# Side-chain replacements in a nanobody directed at a CarD-like domain

A tryptophan on a β-strand was the most distinctive residue of the site modelled on the target, a CarD-like/TRCF RNAP-interacting domain-containing protein from Anaerolineaceae. A loop tyrosine and a helical surface bearing aromatic and charged side chains also formed part of the site. All structures and effects described here were predicted, and none rests on a binding measurement.

Target sequence: MSKTKEEKSSVMNKGSVNSKNKNDWVVHSYHGVSHIEGIDKKSLNGKEQTFFKMKTTELTYWLPVNSINASHIRKISSISILNKALVEIRKKPKTLGSDFRERKTIIQNGFSDGDIFVKAELIRDLNGRVAQHRDNIYEGKMLDDLKQQFAEEWAIANNCNQKEAQEILNRALITSESKLEMT

Starting nanobody (VHH) sequence: DVQLVESGGGLVQPGGSLRLSCAASGRTASNLNNGWFRQAPGKAREFVVAISWSGIIMDAVSLEGRFTISRDNAKNTVYLQINSLRPEDTAVYYCASVRPSGSFLLVNDANYDYWGQGTLVTVSS

Co-folded model of the target and the binder:
Amino acid sequence: MSKTKEEKSSVMNKGSVNSKNKNDWVVHSYHGVSHIEGIDKKSLNGKEQTFFKMKTTELTYWLPVNSINASHIRKISSISILNKALVEIRKKPKTLGSDFRERKTIIQNGFSDGDIFVKAELIRDLNGRVAQHRDNIYEGKMLDDLKQQFAEEWAIANNCNQKEAQEILNRALITSESKLEMT
Amino acid sequence: DVQLVESGGGLVQPGGSLRLSCAASGRTASNLNNGWFRQAPGKAREFVVAISWSGIIMDAVSLEGRFTISRDNAKNTVYLQINSLRPEDTAVYYCASVRPSGSFLLVNDANYDYWGQGTLVTVSS
């Protein structure tokens, strides 16, 4: 028994949003891989404003249309770039330091930057920290968020499922961790 | 320092609506990132909805758009409108805030510095 009803995509296409179009997918530095669903109006501070409706796996968010060119939005990375980012992830983790306030700032700056190589290096280094120091809930939660975002971007770019993307990332991190034990 | 006080909780019927308020006081009560979280008994605290200082609004997909945040800067008050209430929405609801000096993931409760005491919403038949 097959489903005879195809999901209607006419609304997405007519709103300049197309689920099959890579240009309708972006990466937000904080929220990760996001699909542009369309345009909505919302009341903010008593005034009606126009927003892009954006959707991730876990979040719907509304970005003011006049903010779309903000530095926090970029295109999905190419397969070639993501492979180079994965090479960086395999390297020996660098120390993030002993001071939690400094580490928190490094983590926050990594999210704010949005560059895929900055994210990759942060994933590597934070993973190395968490592997050796499992007592910091903040760092663990941030690492989980970063890993999920990288895997989601990998899956979109490589047209694979999330589980496959996560396994590729995890293997790279195991390689990275093994280099801490060698010295 | 910022102090947050939630109000508006109570007992409601399934399908009903409720509006929660979060009044902020202190020197920097404006220009905050604001969020709402909830915690049902025996469960982890979960993200509901947030609004950034710059006007970015975000909500949890799992809540199906039934939760709407708004902000009144003149009153330094943030609101949570809850529609189509269900028994599983029974929880203590917390407002939270953080200064924008590091715009970051508002879905993660670890990024919030200021928390209210919580207000209980009970949905029963």

Residues were numbered sequentially along each chain, without an antibody numbering scheme. In the starting model, binder I57 and D59 in CDR2 and framework V61 formed backbone hydrogen bonds with target W62, T60 and E58, respectively. CDR3 covered target Y30 and reached the helical residues F111, Y138, K141, M142 and D145. Each mutant was compared with the baseline, the best design up to that point.

## S103Y+A110K

The CDR3 mutant S103Y+A110K was predicted to bind worse than the starting design. Binder S103 had lain against target Y30 and hydrogen-bonded to it through the backbone, while binder A110 had touched target Y138. The mutant could not be placed reliably. Tyrosine may have crowded the loop, or lysine may have been repelled by target K141.

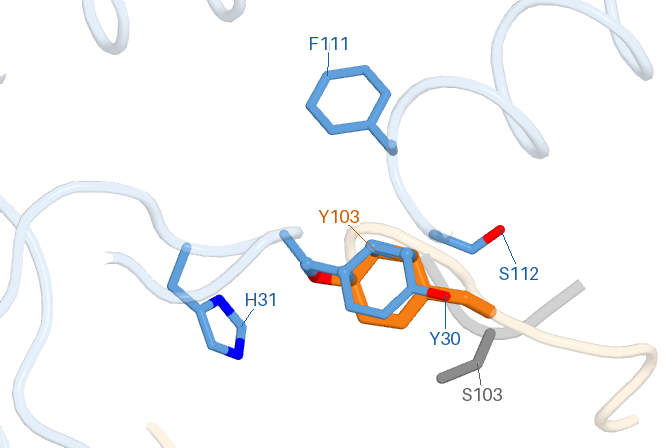
S103Y is shown near target Y30, H31 and F111, with the old side chain gray, the new one orange and target residues blue. Only one of the repeated predictions is pictured each time, with dashes for its possible hydrogen bonds; the text goes by what most predictions agree on, which may be fewer bonds.

## F104M+L105I

F104M+L105I, also in CDR3, ranked about level with the baseline and was not adopted. Methionine preserved the contact of binder position 104 with target Y30, suggesting that an aromatic ring was dispensable there. The β-branched I105 still reached target Y30 and F111 but lost D145, and binder S103 no longer lay against Y30.

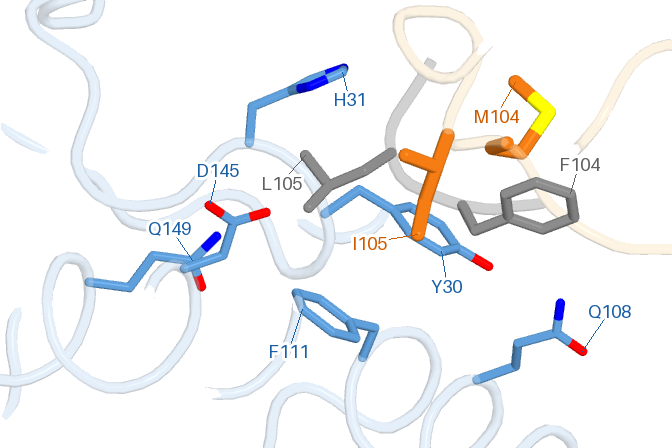
L105I and F104M are shown with target Y30, H31, F111 and D145.

## I57L+F104T

The calculation disfavored I57L+F104T. In the baseline, binder I57 in CDR2 had met target W62 through both backbone and side chain, and F104 in CDR3 had rested on target Y30. The mutant's placement was too uncertain to show what became of either contact or which replacement was responsible.

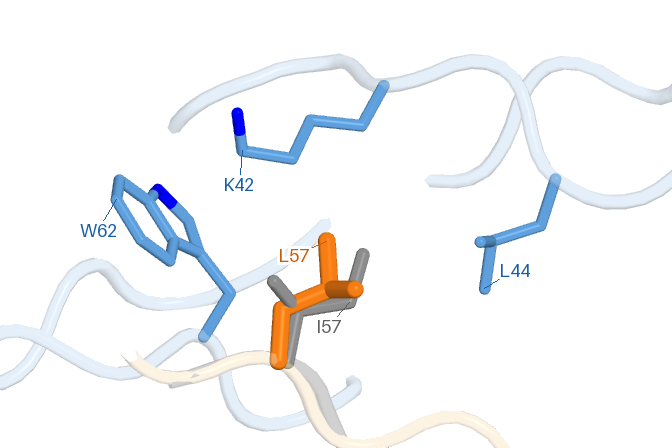
I57L is shown beside target K42, L44 and W62.

## I57F+D59P

I57F+D59P was predicted to impair binding severely, and no dependable arrangement of the complex emerged. Both CDR2 positions had flanked target W62 and paired with the target backbone, I57 at W62 and D59 at T60. Proline lacks an amide hydrogen and restricts the backbone, so it plausibly disrupted this pairing, although the bulk of phenylalanine may also have contributed.

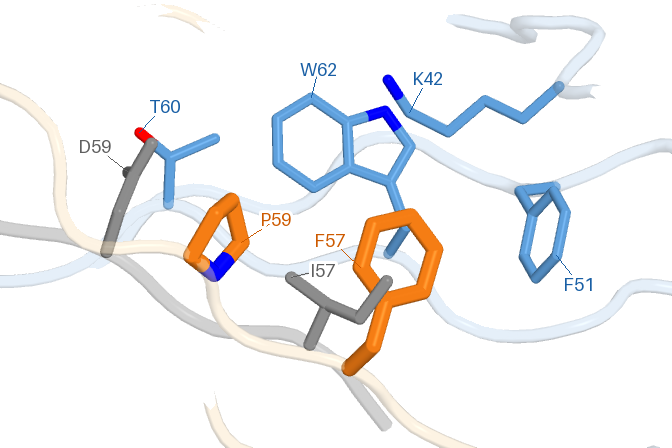
I57F and D59P are shown with target K42, F51, T60 and W62.

## I57L+A110I

I57L+A110I ranked better and became the baseline. Binder L57 kept the backbone bond and side-chain contact with target W62 and additionally reached K42. In CDR3, I110 extended the contact that alanine had made with target Y138 to include K141. Both gains were consistent with aliphatic side chains covering the nonpolar stems of lysines, though binder S103 lost its contact with target Y30. Because I57L had also appeared in a disfavored mutant, its accompanying replacement evidently mattered.

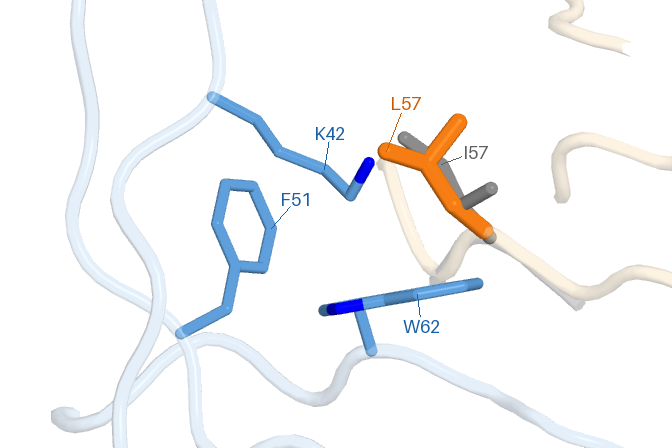
I57L is shown among target K42, F51 and W62.

## N108F+D109Q

Binding was predicted to be much worse with N108F+D109Q in CDR3. Binder N108 had touched target M142 and hydrogen-bonded to D145, while binder D109 had formed a salt bridge with target K141. The mutant had no reliable placement. Phenylalanine cannot supply that hydrogen bond and glutamine carries no charge, so the loop probably lost its polar attachment to the helix.

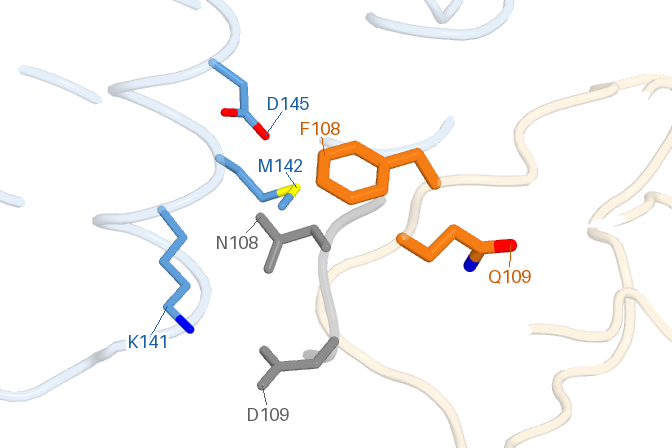
N108F and D109Q are shown near target K141, M142 and D145, with the mutant superimposed on the earlier design's pose.

## W53S+S103G

The calculation favored W53S+S103G, and both replacements were carried forward. Neither binder position 53 in CDR2 nor 103 in CDR3 held a persistent target contact before or after, so contacts did not explain the gain. Smaller side chains may have let the loops settle more easily.

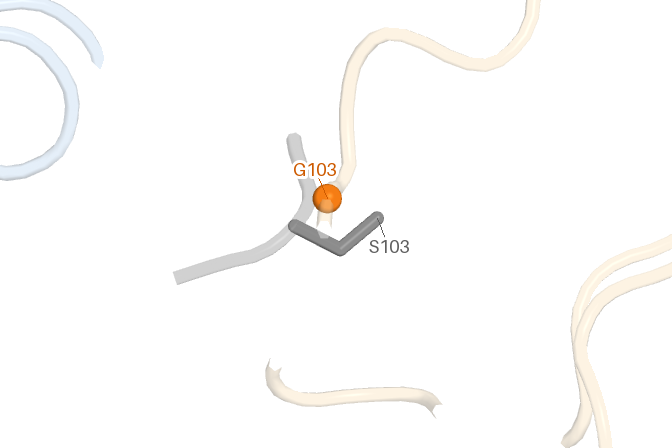
S103G is shown with no target residue near enough to be drawn.

## L57I+I110F

L57I+I110F ranked far below the baseline. Returning to isoleucine at binder position 57 preserved the interactions with target W62 but gave up K42. In CDR3, F110 added target I137 to Y138 and K141, while binder N108 lost its hydrogen bond to target D145. The larger ring may have shifted the loop, although its effect was not separated from that of L57I.

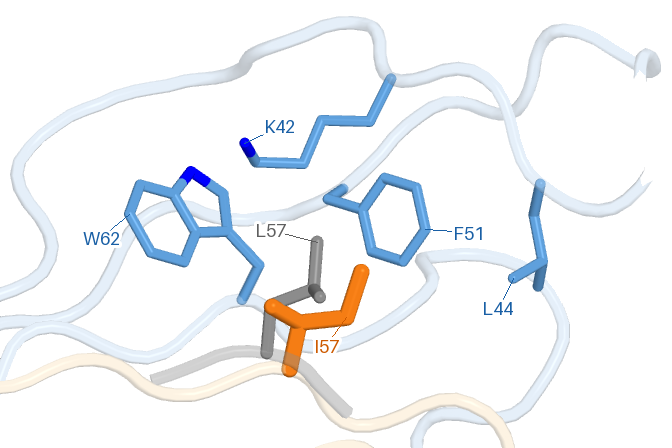
L57I is shown with target K42, L44, F51 and W62.

## G102L+F104Y

The CDR3 pair G102L+F104Y was predicted to impair binding. Binder L102 only grazed target Q108, as glycine had, and Y104 lay against target Y30, as phenylalanine had. These unchanged contacts left the decline unexplained, though leucine may have restricted a flexible part of the loop.

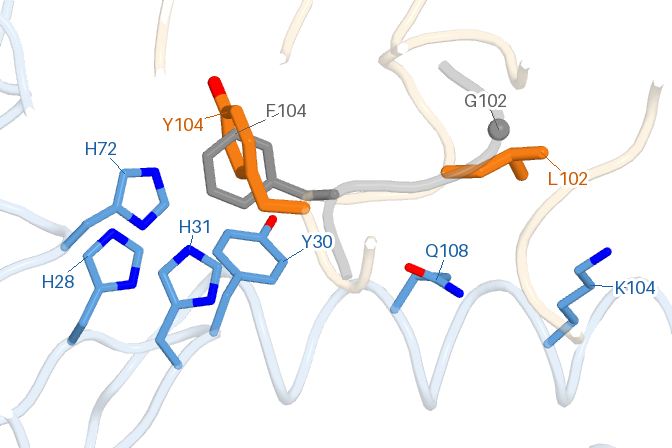
F104Y and G102L are shown near target Y30, H31 and Q108.

## I51M+L105A

I51M+L105A was disfavored by the calculation. Binder I51 in CDR2 had touched target L44, whereas methionine found no consistent partner. In CDR3, L105 had bridged target Y30, F111 and M142, but alanine retained only a marginal approach to Y30. Loss of hydrophobic contact at either position could have accounted for the result.

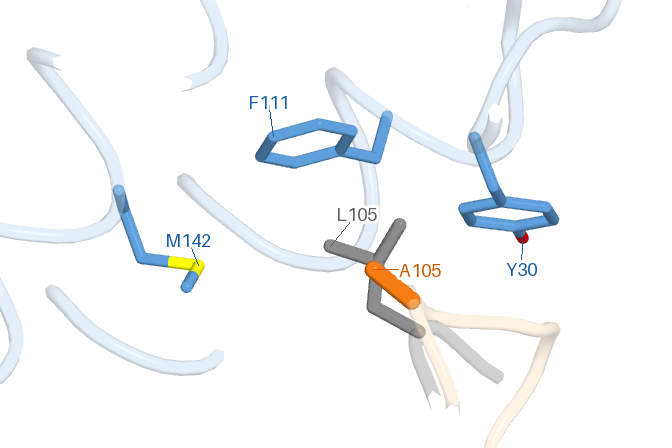
L105A is shown facing target Y30, F111 and M142.

## M58L+F104L

M58L+F104L was predicted to improve binding and replaced the baseline. Binder L58 in CDR2 remained against target L59 and Y61 but gave up the contact methionine had made with H31. In CDR3, L104 continued to meet target Y30. No new contact explained the gain; the less flexible leucine at position 58 may simply have suited the nonpolar face of the strand.

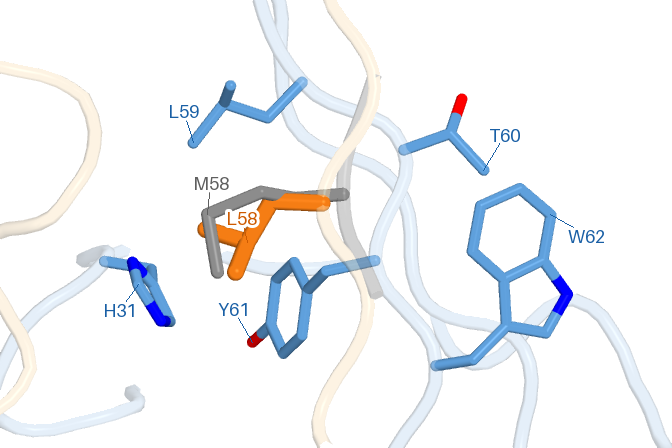
M58L is shown with target H31, L59 and Y61.

## I56V+L104D

I56V+L104D also ranked better, and both replacements were retained. The smaller binder V56 in CDR2 maintained contact with target L63, and D104 in CDR3 still adjoined target Y30. The contacts did not account for the improvement. Acceptance of aspartate suggested that position 104 was partly exposed to solvent and did not need a hydrophobic side chain.

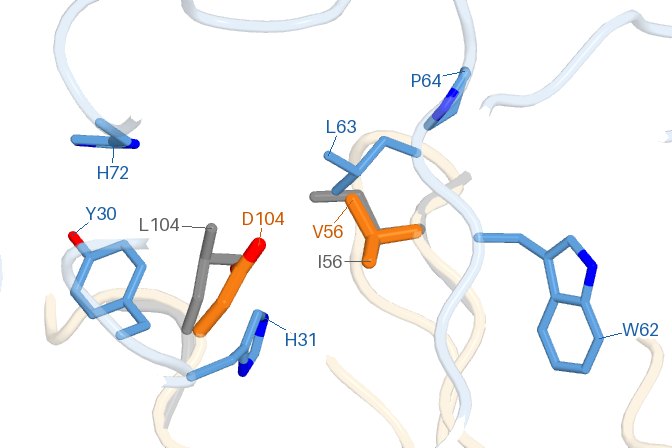
I56V and L104D are shown with target Y30, H31, W62 and L63.

## L57A+G102S

The calculation strongly disfavored L57A+G102S, for which the binding mode was left unresolved. Binder L57 had by then nestled among target K42, F51 and W62, whereas G102 in CDR3 had only skirted target Q108. Alanine was probably too short to fill the space beside W62, though serine could also have altered CDR3.

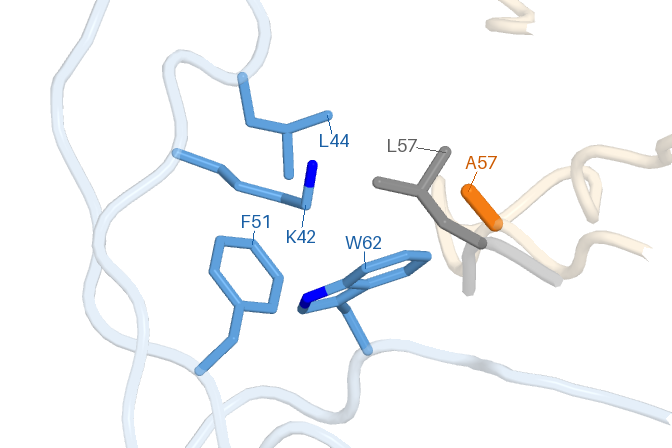
L57A is shown with target K42, L44, F51 and W62.

## S54R+G103Y

S54R+G103Y was predicted to bind far worse. Binder R54 in CDR2, like serine, stayed at the fringe of target P64 and S67. In CDR3, Y103 engaged target Y30, Q108 and F111, where glycine had merely brushed Y30. Target M142 gained contact with binder L105 and lost it with binder N111. The added contacts thus brought no net benefit, perhaps because tyrosine displaced the loop or arginine was poorly accommodated.

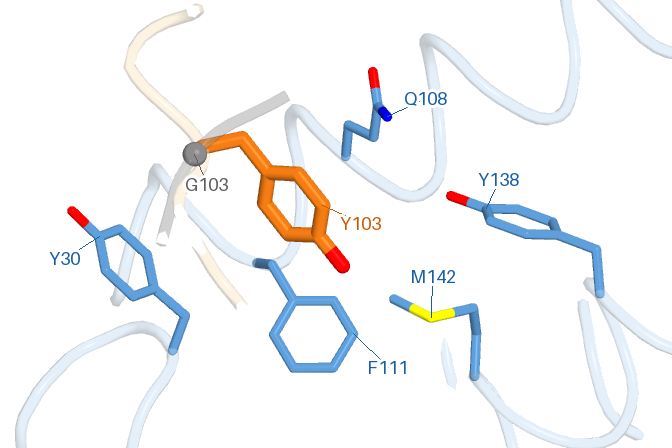
G103Y is shown among target Y30, Q108, F111, Y138 and M142.

## L58M+N108R

L58M+N108R ranked worse than the baseline. Binder M58 in CDR2 regained target H31 and kept Y61 but lost L59. In CDR3, R108 formed salt bridges with target E58 and D145 in place of asparagine's hydrogen bond to D145 and contact with M142. Binder L105 reached target M142, but binder D109 and I110 both lost target K141. The long arginine may have gained its ion pairs at the expense of the neighboring interactions.

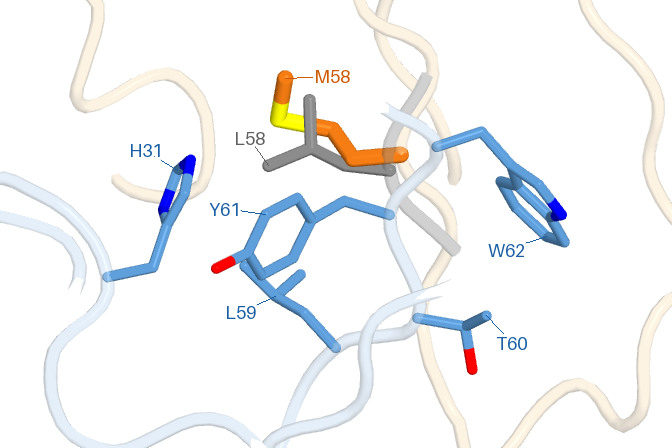
L58M is shown with target H31, L59 and Y61.

## The best design and the preferences of the site

The best design carried W53S+I56V+I57L+M58L+S103G+F104D+A110I relative to the start. It was predicted to bind far better than the starting nanobody, and its interface was modelled with confidence.

Final sequence: DVQLVESGGGLVQPGGSLRLSCAASGRTASNLNNGWFRQAPGKAREFVVAISSSGVLLDAVSLEGRFTISRDNAKNTVYLQINSLRPEDTAVYYCASVRPSGGDLLVNDINYDYWGQGTLVTVSS

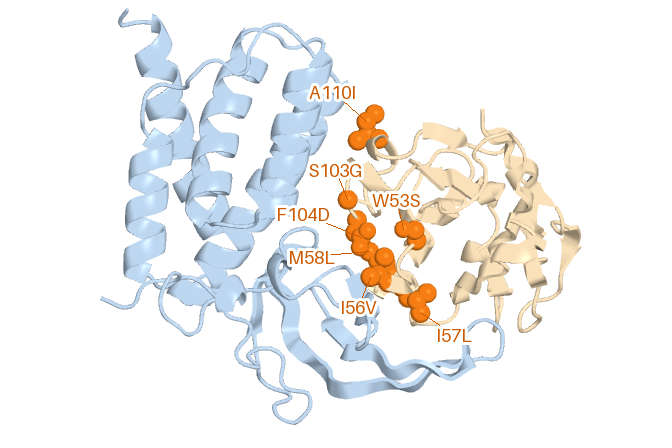
The final complex is shown with the target pale blue, the binder pale orange and the side chains that differ from the start as orange spheres.

Because replacements were made in pairs, preferences at single positions remained inferences. Along the target strand, the predictions favored backbone pairing through binder positions 57, 59 and 61, backed by aliphatic side chains. L57 fitted among target K42, F51 and W62, L58 covered target L59 and Y61, and V56 met target L63. Binder F47, V61 and V107 also surrounded target L59.

In CDR3, the predictions favored a medium-sized hydrophobic residue at 105 against target Y30 and F111, and isoleucine at 110 against target Y138 and K141. They also favored keeping binder N108 bonded to target D145 and binder D109 paired with target K141, with binder N111 beside target M142. Position 104 met target Y30 with chemically varied side chains, and the best design had aspartate there, with small residues at 53, 102 and 103.

The calculations argued against mutants carrying proline at binder position 59, alanine at 57 or 105, phenylalanine at 57, tyrosine at 103, or phenylalanine, arginine or lysine as tried at 108 and 110. Overall, they favored a moderate-sized aliphatic fit with intact polar links over extra contacts gained through bulk.